# Computational notebook: a nanobody against a HIT domain-containing protein

A proline is the landmark of this site: it sits in an exposed target loop, next to an acidic residue, and a nanobody tryptophan lies against it. The target is a eukaryotic HIT domain-containing protein, a family named for its histidine triad motif. All structures and binding outcomes here are calculated, not measured at the bench.

Target sequence: MENLSLCRRFDKILSKEINATIVYEDDKALAFRDIEPQAPVHVILIPKQRDGLTRLANAEKRHRDILGHLLYVAKKIGEQEKLQEGYRVVINDGPKGCQSTYHLHLHIMGGRQMKWPPG

Starting nanobody sequence: QVQLVESGGGLVQPGGSLRLSCAASGSISIIGWMGWYRQAPGEQRESVASMNKNGNAYYADSVKGRFTISRDNAKNTVALQMNSLKPEDTAVYYCHAVIRQGYNADQYWGQGTQVTVSS

The predicted pose of the binder on its target:
């Protein structure tokens, strides 16, 4: 990921200013490949509208529909990327969760054995 | 523009060894991951081994202790040393790479090389 403003990078991908590899797109969500993949398949999934969701800890009851949609899209991405052997979905929250970009995003990672325990 | 070319497949007796090699060529920036998948007739493609640019290797449980993946980052090659081969290892083996191109980290596949373990 770029070292300057990572929120600005997501905004630029949403506006098509940066030519990221789009894996999935609908009216509410966008998914693209991470440029520093931590697994052979590493996809970033974001809501198109931030709506106060800078991190998972800021979610309110009104966000249940978008959060549910994002998890459903993560399942669809797992199918599209042929991760039948399994994959991991990760949301980093806050500094101890290693969040570096304060726009809610899900990591979908697979194509190798994932480590246990996580982290 | 990027091409992956496998070599080293063939027919071998049970207990024998083969070494697969794959070279990436074309307009290549950074190869984040290289690895091997395999597919037997009537089965889904499965991950066999993968290695990131830092040399961290990951293996399917079925091949641990028998197969060794290695990369030569200067030559953009990956190899798979396959020892103690079993009939169950019979498959088409595909080279796989994740290569950064600008703001993307895209996947590339080779055409596959047949490995047959049979008396």
């Amino acid at each position: 990921m770029e070292n300057l403003s990572l929120c600005r990078r997501f905004d630029k991908i949403l506006s098509k200013e940066i030519n990221a590899t789009i894996v999935y797109e609908d009216d509410k969500a966008l998914a693209f490949r991470d440029i520093e993949p931590q697994a052979p398949v590493h996809v970033i999934l974001i809501p198109k509208q931030r709506d106060g969701l800078t991190r998972l800890a800021n979610a309110e009851k009104r966000h249940r529909d978008i959060l549910g949609h994002l998890l459903y899209v993560a399942k669809k991405i797992g199918e599209q990327e042929k991760l039948q052997e399994g994959y991991r979905v990760v949301i980093n929250d806050g500094p101890k969760g290693c969040q570096s970009t304060y726009h809610l995003h899900l990591h979908i990672m697979g194509g190798r054995q994932m480590k246990w325990p996580p982290g | 523009q990027v091409q992956l070319v496998e070599s080293g497949g063939g027919l071998v007796q049970p207990g024998g060894s083969l070494r697969l090699s794959c070279a990436a060529s074309g307009s290549i920036s950074i190869i984040g991951w290289m690895g091997w998948y395999r597919q037997a007739p009537g089965e889904q493609r499965e991950s066999v081994a993968s290695m990131n640019k830092n040399g961290n290797a990951y293996y399917a449980d079925s091949v641990k202790g028998r197969f060794t993946i290695s990369r030569d980052n200067a030559k953009n090659t990956v190899a798979l040393q396959m020892n103690s081969l079993k009939p169950e290892d019979t498959a088409v083996y595909y080279c796989h790479a994740v290569i950064r191109q600008g703001y993307n980290a895209d996947q590339y596949w080779g055409q596959g090389t047949q490995v047959t373990v049979s008396s």

Residues are numbered sequentially along each chain, not by an antibody scheme. The landmark is target Pro37, covered by binder Trp33 (CDR1) along with Gln38, Ala39, Pro40 and Arg112. Binder Lys53 (CDR2) and Arg100 (CDR3) both pair with target Glu36. The rest of CDR3 runs along target residues Ile18 to Thr21 and reaches Arg33 and Glu81. This is the first working design.

## Tyr58Phe and Asn104Asp

This design changes Tyr58 in CDR2 and Asn104 in CDR3. The pair is strongly disfavored by the calculation, and the working design stays. Tyr58 lies against target Arg112; Asn104 touches Ala20 and hydrogen-bonds to Thr21 and to the backbone of Asn19 and Thr21. The variant has no reliable modelled pose. Aspartate's negative charge may suit this polar stretch less well than the neutral amide.

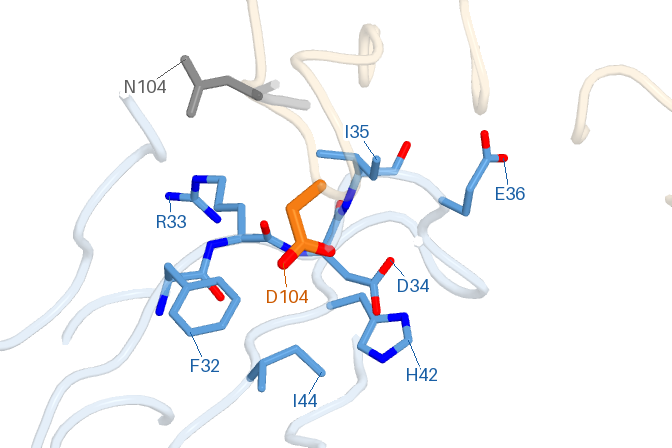
Asn104Asp laid onto the earlier design's pose, near target Arg33, Asp34 and Glu36, with the old side chain gray, the new one orange and the target's residues blue. Dashes in these pictures mark polar contacts in a single prediction; some don't hold up in repeat predictions, and the text doesn't count them.

## Val98Ile and Asp106Phe

Both mutations fall in CDR3. Computed binding goes down sharply, so neither is carried forward. Val98 rests on target Pro40, while Asp106 contacts Thr21 and hydrogen-bonds to it. The model gives no dependable placement for the replacements. Phenylalanine cannot replace aspartate's hydrogen bond, a likely cost, though the isoleucine may contribute too.

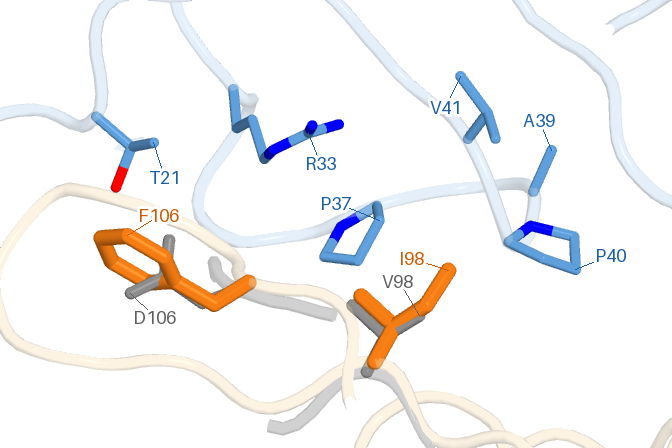
Val98Ile and Asp106Phe laid onto the earlier design's pose, near target Thr21, Pro37 and Pro40.

## Gly32Leu, Gln101Arg and Asn104Leu

One mutation lies in CDR1 and two in CDR3. The modelled interface deteriorates, and the working design is unchanged. Gly32 makes no steady contact, whereas Leu32 reaches target Pro37. Position 101 stays without a steady contact as arginine. Leu104 keeps Ala20 but loses the hydrogen bonds to Asn19 and Thr21, and Lys53 no longer pairs with Glu36. Leucine's nonpolar side chain probably cannot satisfy the polar surroundings of position 104.

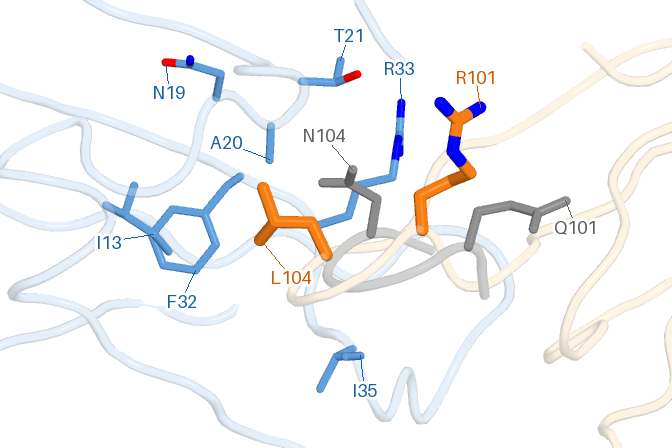
Asn104Leu and Gln101Arg near target Asn19, Ala20 and Thr21.

## Lys53Thr, Tyr58Gly and Gln107Ser

Two CDR2 residues and one CDR3 residue change here, all to smaller side chains. The set is expected to hurt binding badly, and it is set aside. Lys53 forms a salt bridge with target Glu36, Tyr58 covers Arg112, and Gln107 touches Arg33 while hydrogen-bonding to Glu81. No trustworthy pose replaces these contacts. Lost side-chain size is a plausible shared cause, but the mutations cannot be separated.

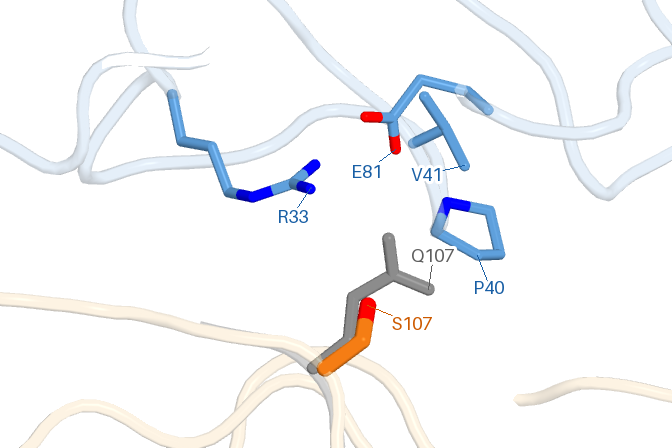
Gln107Ser laid onto the earlier design's pose, near target Arg33, Val41 and Glu81.

## Tyr58Leu and Arg100Ile

This design alters Tyr58 in CDR2 and Arg100 in CDR3. It is heavily disfavored by the calculation; the working design holds. Tyr58 faces target Arg112, and Arg100 joins a salt bridge with Glu36 to contact with Ile35. The altered complex is not placed with confidence. Isoleucine may still suit Ile35, but it has no charge to offer Glu36.

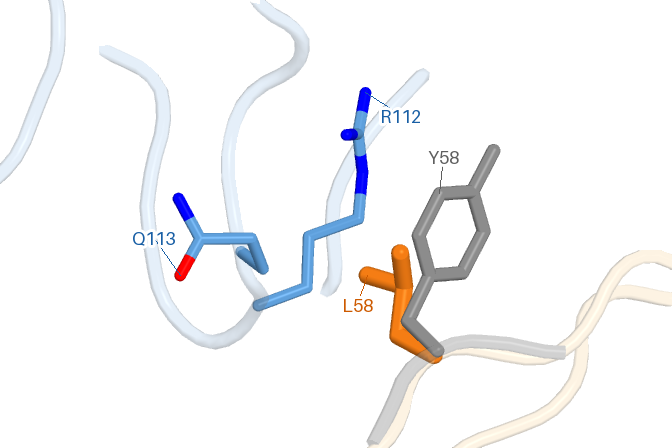
Tyr58Leu laid onto the earlier design's pose, near target Arg112 and Gln113.

## Tyr58Leu, Arg100Ser and Gln107Met

Tyr58Leu appears again, now with two CDR3 mutations. Computed binding goes down by a large margin, and nothing is kept. Arg100 bridges to target Glu36, and Gln107 hydrogen-bonds to Glu81. The prediction settles on no clear pose for the variant. Neither serine nor methionine carries a charge, so the acidic partners are probably less well served.

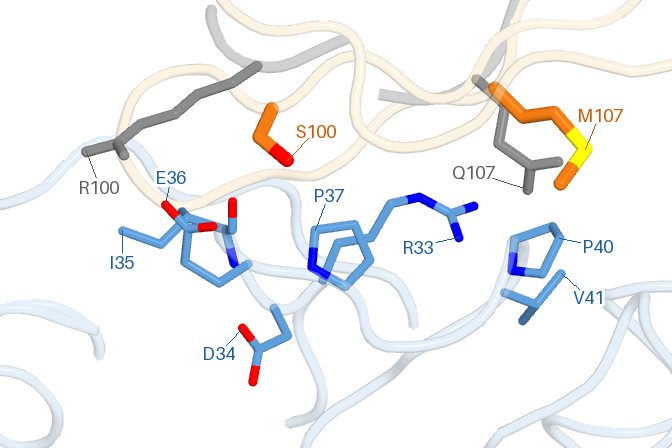
Gln107Met and Arg100Ser laid onto the earlier design's pose, near target Arg33, Ile35 and Glu36.

## Tyr103Leu and Asn104Arg

Two neighboring CDR3 residues change. The modelled interface improves, and this becomes the working design. Leu103 still touches target Ile18 but loses Tyr103's backbone hydrogen bond to Arg9. Arg104 keeps hydrogen bonds to Thr21 and the Asn19 backbone and contacts both Ala20 and Thr21. Elsewhere, Ala105 gains a backbone hydrogen bond to Thr21, and Ser47 exchanges its bond to the Gly111 backbone for one to Glu85. Arginine's longer polar side chain may help, but the pair is untested apart.

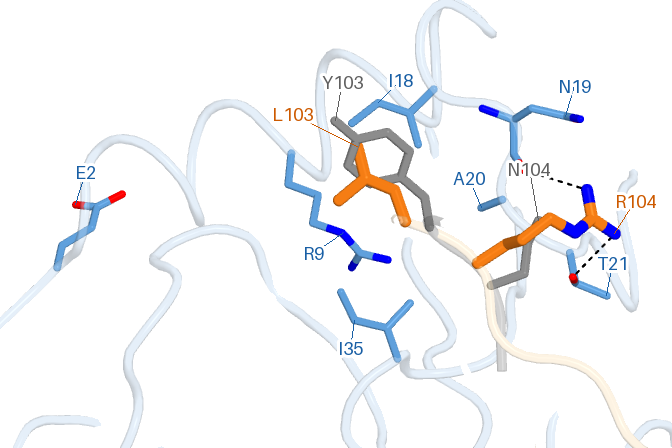
Asn104Arg and Tyr103Leu near target Ile18, Asn19, Ala20 and Thr21.

## Ser50Ile and Gln107Arg

The mutations sit in CDR2 and CDR3. Together they are disfavored by the calculation, and the working design remains. Ser50 only grazes target Pro40, Gly111 and Arg112; Ile50 settles on Pro40. Arg107 turns the hydrogen bond to Glu81 into a salt bridge and adds Val41, although it also lies near the like-charged Arg33. These contacts look mostly favorable and do not explain the decline.

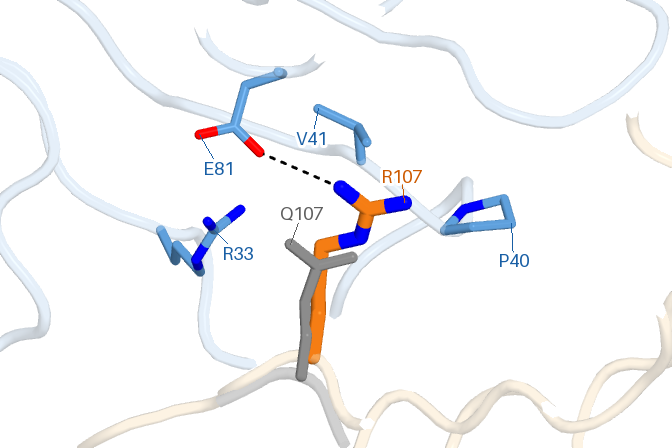
Gln107Arg near target Arg33, Val41 and Glu81.

## Tyr59Met, Leu103Ile and Arg104Glu

One CDR2 and two CDR3 residues change. This is expected to hurt severely, so the working design stands. Tyr59 makes only slight contact with target Gln113, Leu103 touches Ile18, and Arg104 bonds to Thr21 and the Asn19 backbone. The variant's pose is too uncertain to read. Reversing the charge at position 104 is a likely problem, though the others could also matter.

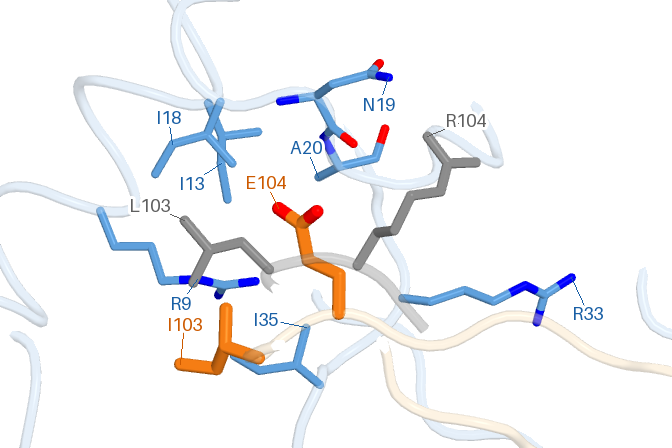
Arg104Glu and Leu103Ile laid onto the earlier design's pose, near target Ile18, Asn19 and Ala20.

## Lys53His, His96Leu and Arg104Gln

Here Lys53 in CDR2 changes along with His96 and Arg104 in CDR3. The modelled interface deteriorates greatly, and the mutations are dropped. Lys53 pairs with target Glu36, His96 lightly meets Pro40, and Arg104 engages Asn19, Ala20 and Thr21. No firm pose is available for comparison. Glutamine is polar but shorter than arginine and uncharged, which may weaken its hold on this stretch.

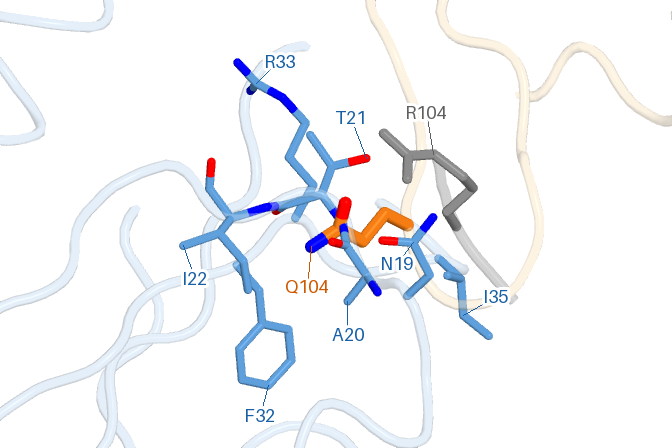
Arg104Gln laid onto the earlier design's pose, near target Asn19, Ala20 and Thr21.

## Ser50Ile, Leu103Tyr and Ala105Val

Ser50Ile returns, joined by two CDR3 mutations, one of which restores the original Tyr103. The set is favored by the calculation and becomes the working design. Ile50 meets target Pro40, Tyr103 spans Ile18 and Ile35, and Val105 adds Arg33 while keeping Ile35 and its backbone hydrogen bond to Thr21. In exchange, Arg104 gives up its hydrogen bonds but gains contact with Asn19, and Tyr58 leaves Lys115. Added nonpolar surface probably outweighs these losses; which mutation matters most is unknown.

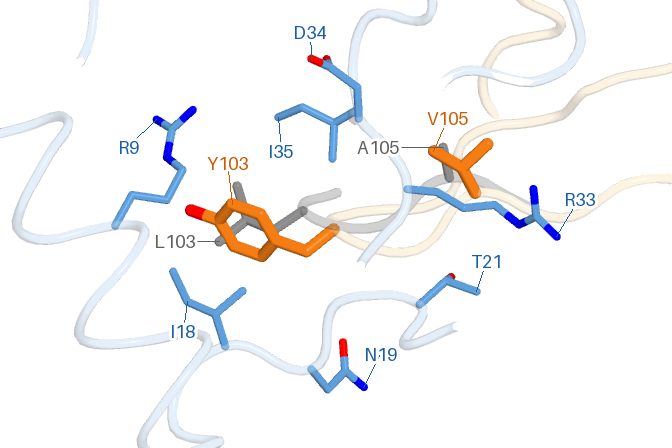
Leu103Tyr and Ala105Val near target Ile18, Thr21, Arg33 and Ile35.

## Val98Phe and Arg104Ser

Both changes are in CDR3. Computed binding goes down steeply, and the working design is retained. Phe98 keeps target Pro40 and adds Arg33, while Ser104 trades Asn19 and Thr21 for Ala20. Asp106 gains a hydrogen bond to Thr21, but Tyr37 loses its bond to the Gly111 backbone and Ser47 its backbone bond to Glu85. The bulkier phenylalanine may disturb the framework's fit, though the serine could share the blame.

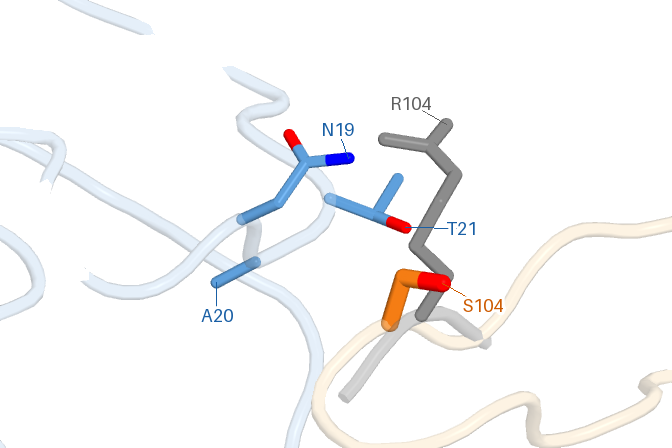
Arg104Ser near target Asn19, Ala20 and Thr21.

## Tyr58Lys, Arg100Thr and Gly102Ala

This design changes one CDR2 residue and two in CDR3. It is strongly disfavored by the calculation and is not adopted. Tyr58 lies on target Arg112, Arg100 bridges to Glu36, and Gly102 just brushes Ile35. The model offers no secure pose. Charge gives a plausible reason: lysine brings a positive group towards Arg112, and threonine cannot pair with Glu36.

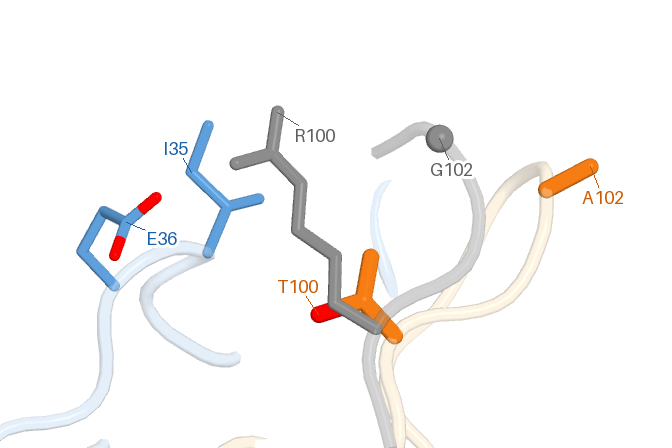
Arg100Thr and Gly102Ala laid onto the earlier design's pose, near target Ile35 and Glu36.

## Gly32Ile and Gln107Arg

A CDR1 mutation accompanies the return of Gln107Arg in CDR3. The modelled interface improves, and the pair joins the working design. Ile32 gains target Pro37. Arg107 forms a salt bridge with Glu81 and reaches Val41 and Arg33, despite the like charge of the latter. Tyr37 also touches Gly111, while Lys53 loses its salt bridge with Glu36. The new nonpolar contact and the charge pairing may both help, but their shares are unresolved.

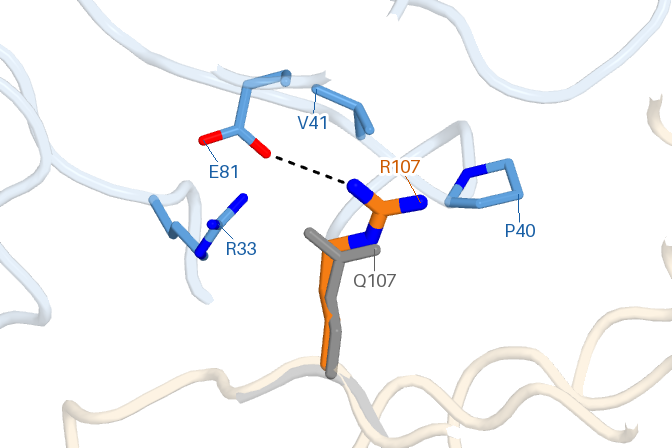
Gln107Arg near target Arg33, Pro40, Val41 and Glu81.

## Val98Pro, Tyr103Arg and Arg107Tyr

Three CDR3 residues change together. The combination is expected to hurt binding substantially, and the working design persists. Val98 touches target Pro40, Tyr103 covers Ile18 and Ile35, and Arg107 pairs with Glu81. The replacements have no well-defined pose. Arginine at 103 would set a charge against nonpolar residues, while tyrosine at 107 gives up the salt bridge; either could contribute.

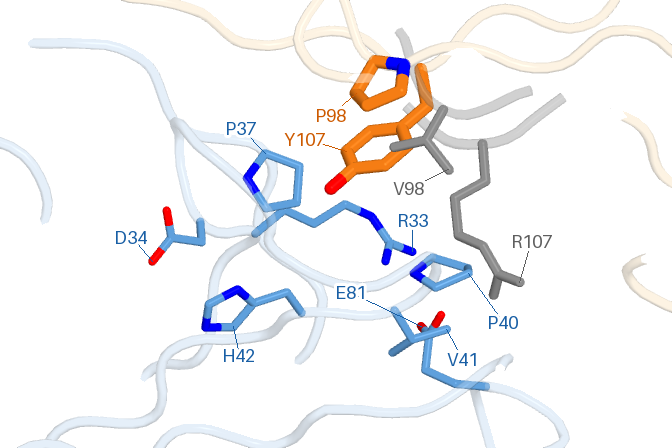
Arg107Tyr and Val98Pro near target Arg33, Pro40, Val41 and Glu81.

## Arg100Lys and Arg107Asp

Two CDR3 arginines change, one keeping its charge and one reversing it. Computed binding goes down drastically, so both originals stay. Arg100 pairs with target Glu36 and touches Ile35; Arg107 pairs with Glu81. Binding geometry is unresolved for the variant. Aspartate would face Glu81 with a matching negative charge, a likely penalty, but the effect of lysine alone remains unknown.

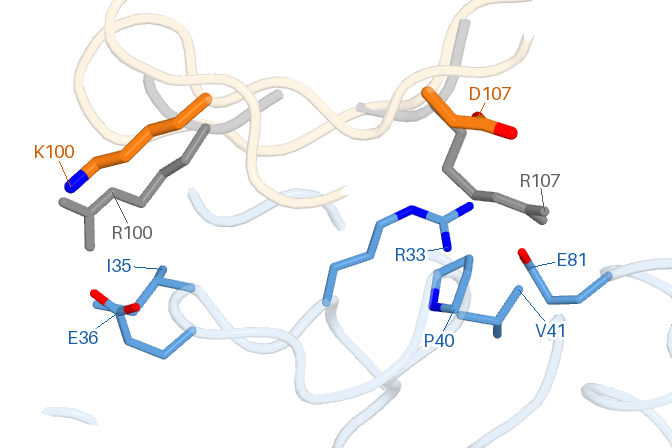
Arg107Asp and Arg100Lys laid onto the earlier design's pose, near target Arg33, Glu36 and Glu81.

## Tyr58Val, Tyr59Trp and Gly102Ala

Adjacent CDR2 tyrosines change alongside Gly102 in CDR3. The calculation disfavors the set by a wide margin, leaving the working design intact. Tyr58 now covers both Arg112 and Lys115 of the target, while Tyr59 and Gly102 make only faint contact with Gln113 and Ile35. No credible pose shows what follows. Valine is smaller and lacks an aromatic ring, so it probably covers the basic pair less well.

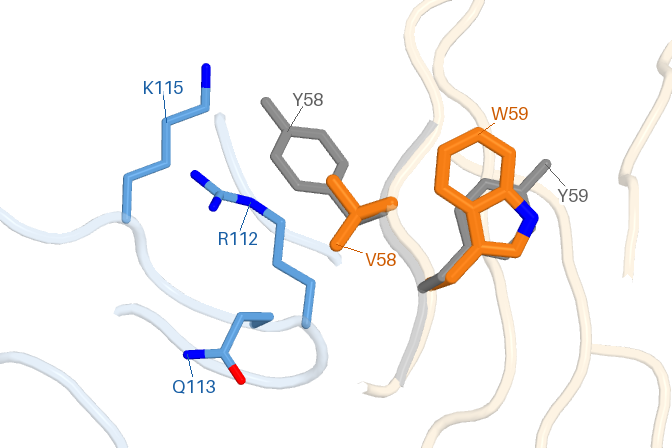
Tyr58Val and Tyr59Trp laid onto the earlier design's pose, near target Arg112, Gln113 and Lys115.

## His96Trp and Arg104Thr

Both mutations are in CDR3. The modelled interface deteriorates, and neither is carried forward. Trp96 makes fuller contact with target Pro40, Thr104 holds Asn19 and Ala20 but not Thr21, and Tyr103 gains Arg9. Meanwhile Tyr37 loses Gly111, and Gln44 loses Gln84. Tryptophan's bulk may unsettle the framework contacts, although the shorter threonine is another possible cause.

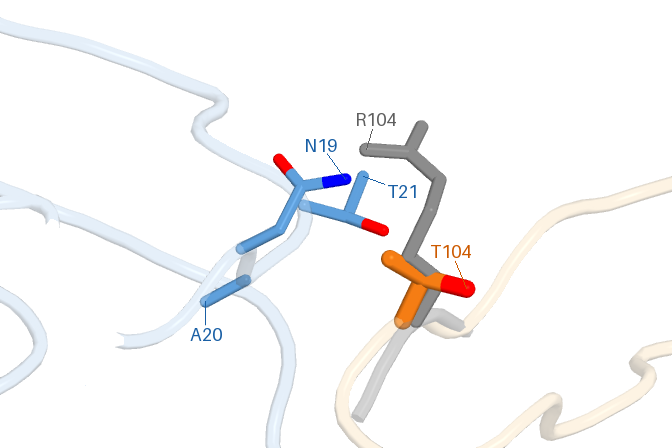
Arg104Thr near target Asn19, Ala20 and Thr21.

## The final design

The overall best is the design carrying Gly32Ile, Ser50Ile, Asn104Arg, Ala105Val and Gln107Arg, with Tyr103 as at the start. Its predicted binding is far better than the starting design's, and its modelled pose is confident.

Final nanobody sequence: QVQLVESGGGLVQPGGSLRLSCAASGSISIIIWMGWYRQAPGEQRESVAIMNKNGNAYYADSVKGRFTISRDNAKNTVALQMNSLKPEDTAVYYCHAVIRQGYRVDRYWGQGTQVTVSS

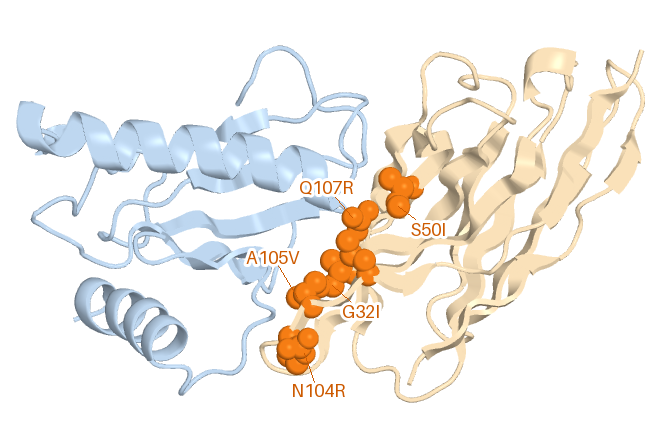
The whole final complex, with the target pale blue, the binder pale orange and the side chains that differ from the start shown as orange spheres.

## What this target wants from a binder

The predictions favor nonpolar side chains around target Pro37 and Pro40: Trp33, Ile32, Ile50 and Val98. Ile50 appears in one disfavored and one favored combination, so its benefit depends on context or partners. Every replacement of Val98 accompanies a large predicted loss, whether similar in size, bulkier or proline.

Arginine is the favored choice at 100, near Glu36, and at 107, near Glu81. No replacement of Arg100 succeeds, even lysine, though each has a partner mutation. Arg107 fails in one combination and succeeds in another; the other replacements there all accompany large losses. Lys53 is less clear, since its salt bridge disappears in a favored design.

Tyr58 is best left as tyrosine beside Arg112 and Lys115: all its replacements sit in strongly disfavored sets. At 103, tyrosine and leucine each appear in favored designs, whereas isoleucine and arginine do not. Arginine is the only replacement at 104 to appear in a favored design; acidic, nonpolar and shorter polar ones all coincide with losses. Val105 fits near Arg33 and Ile35, on the evidence of one favored set.

The predictions therefore advise against acidic groups at 104 and 107, uncharged ones at 100, and added bulk at 98. Because the mutations always arrive together, each lesson is a lead to test singly, not a settled rule.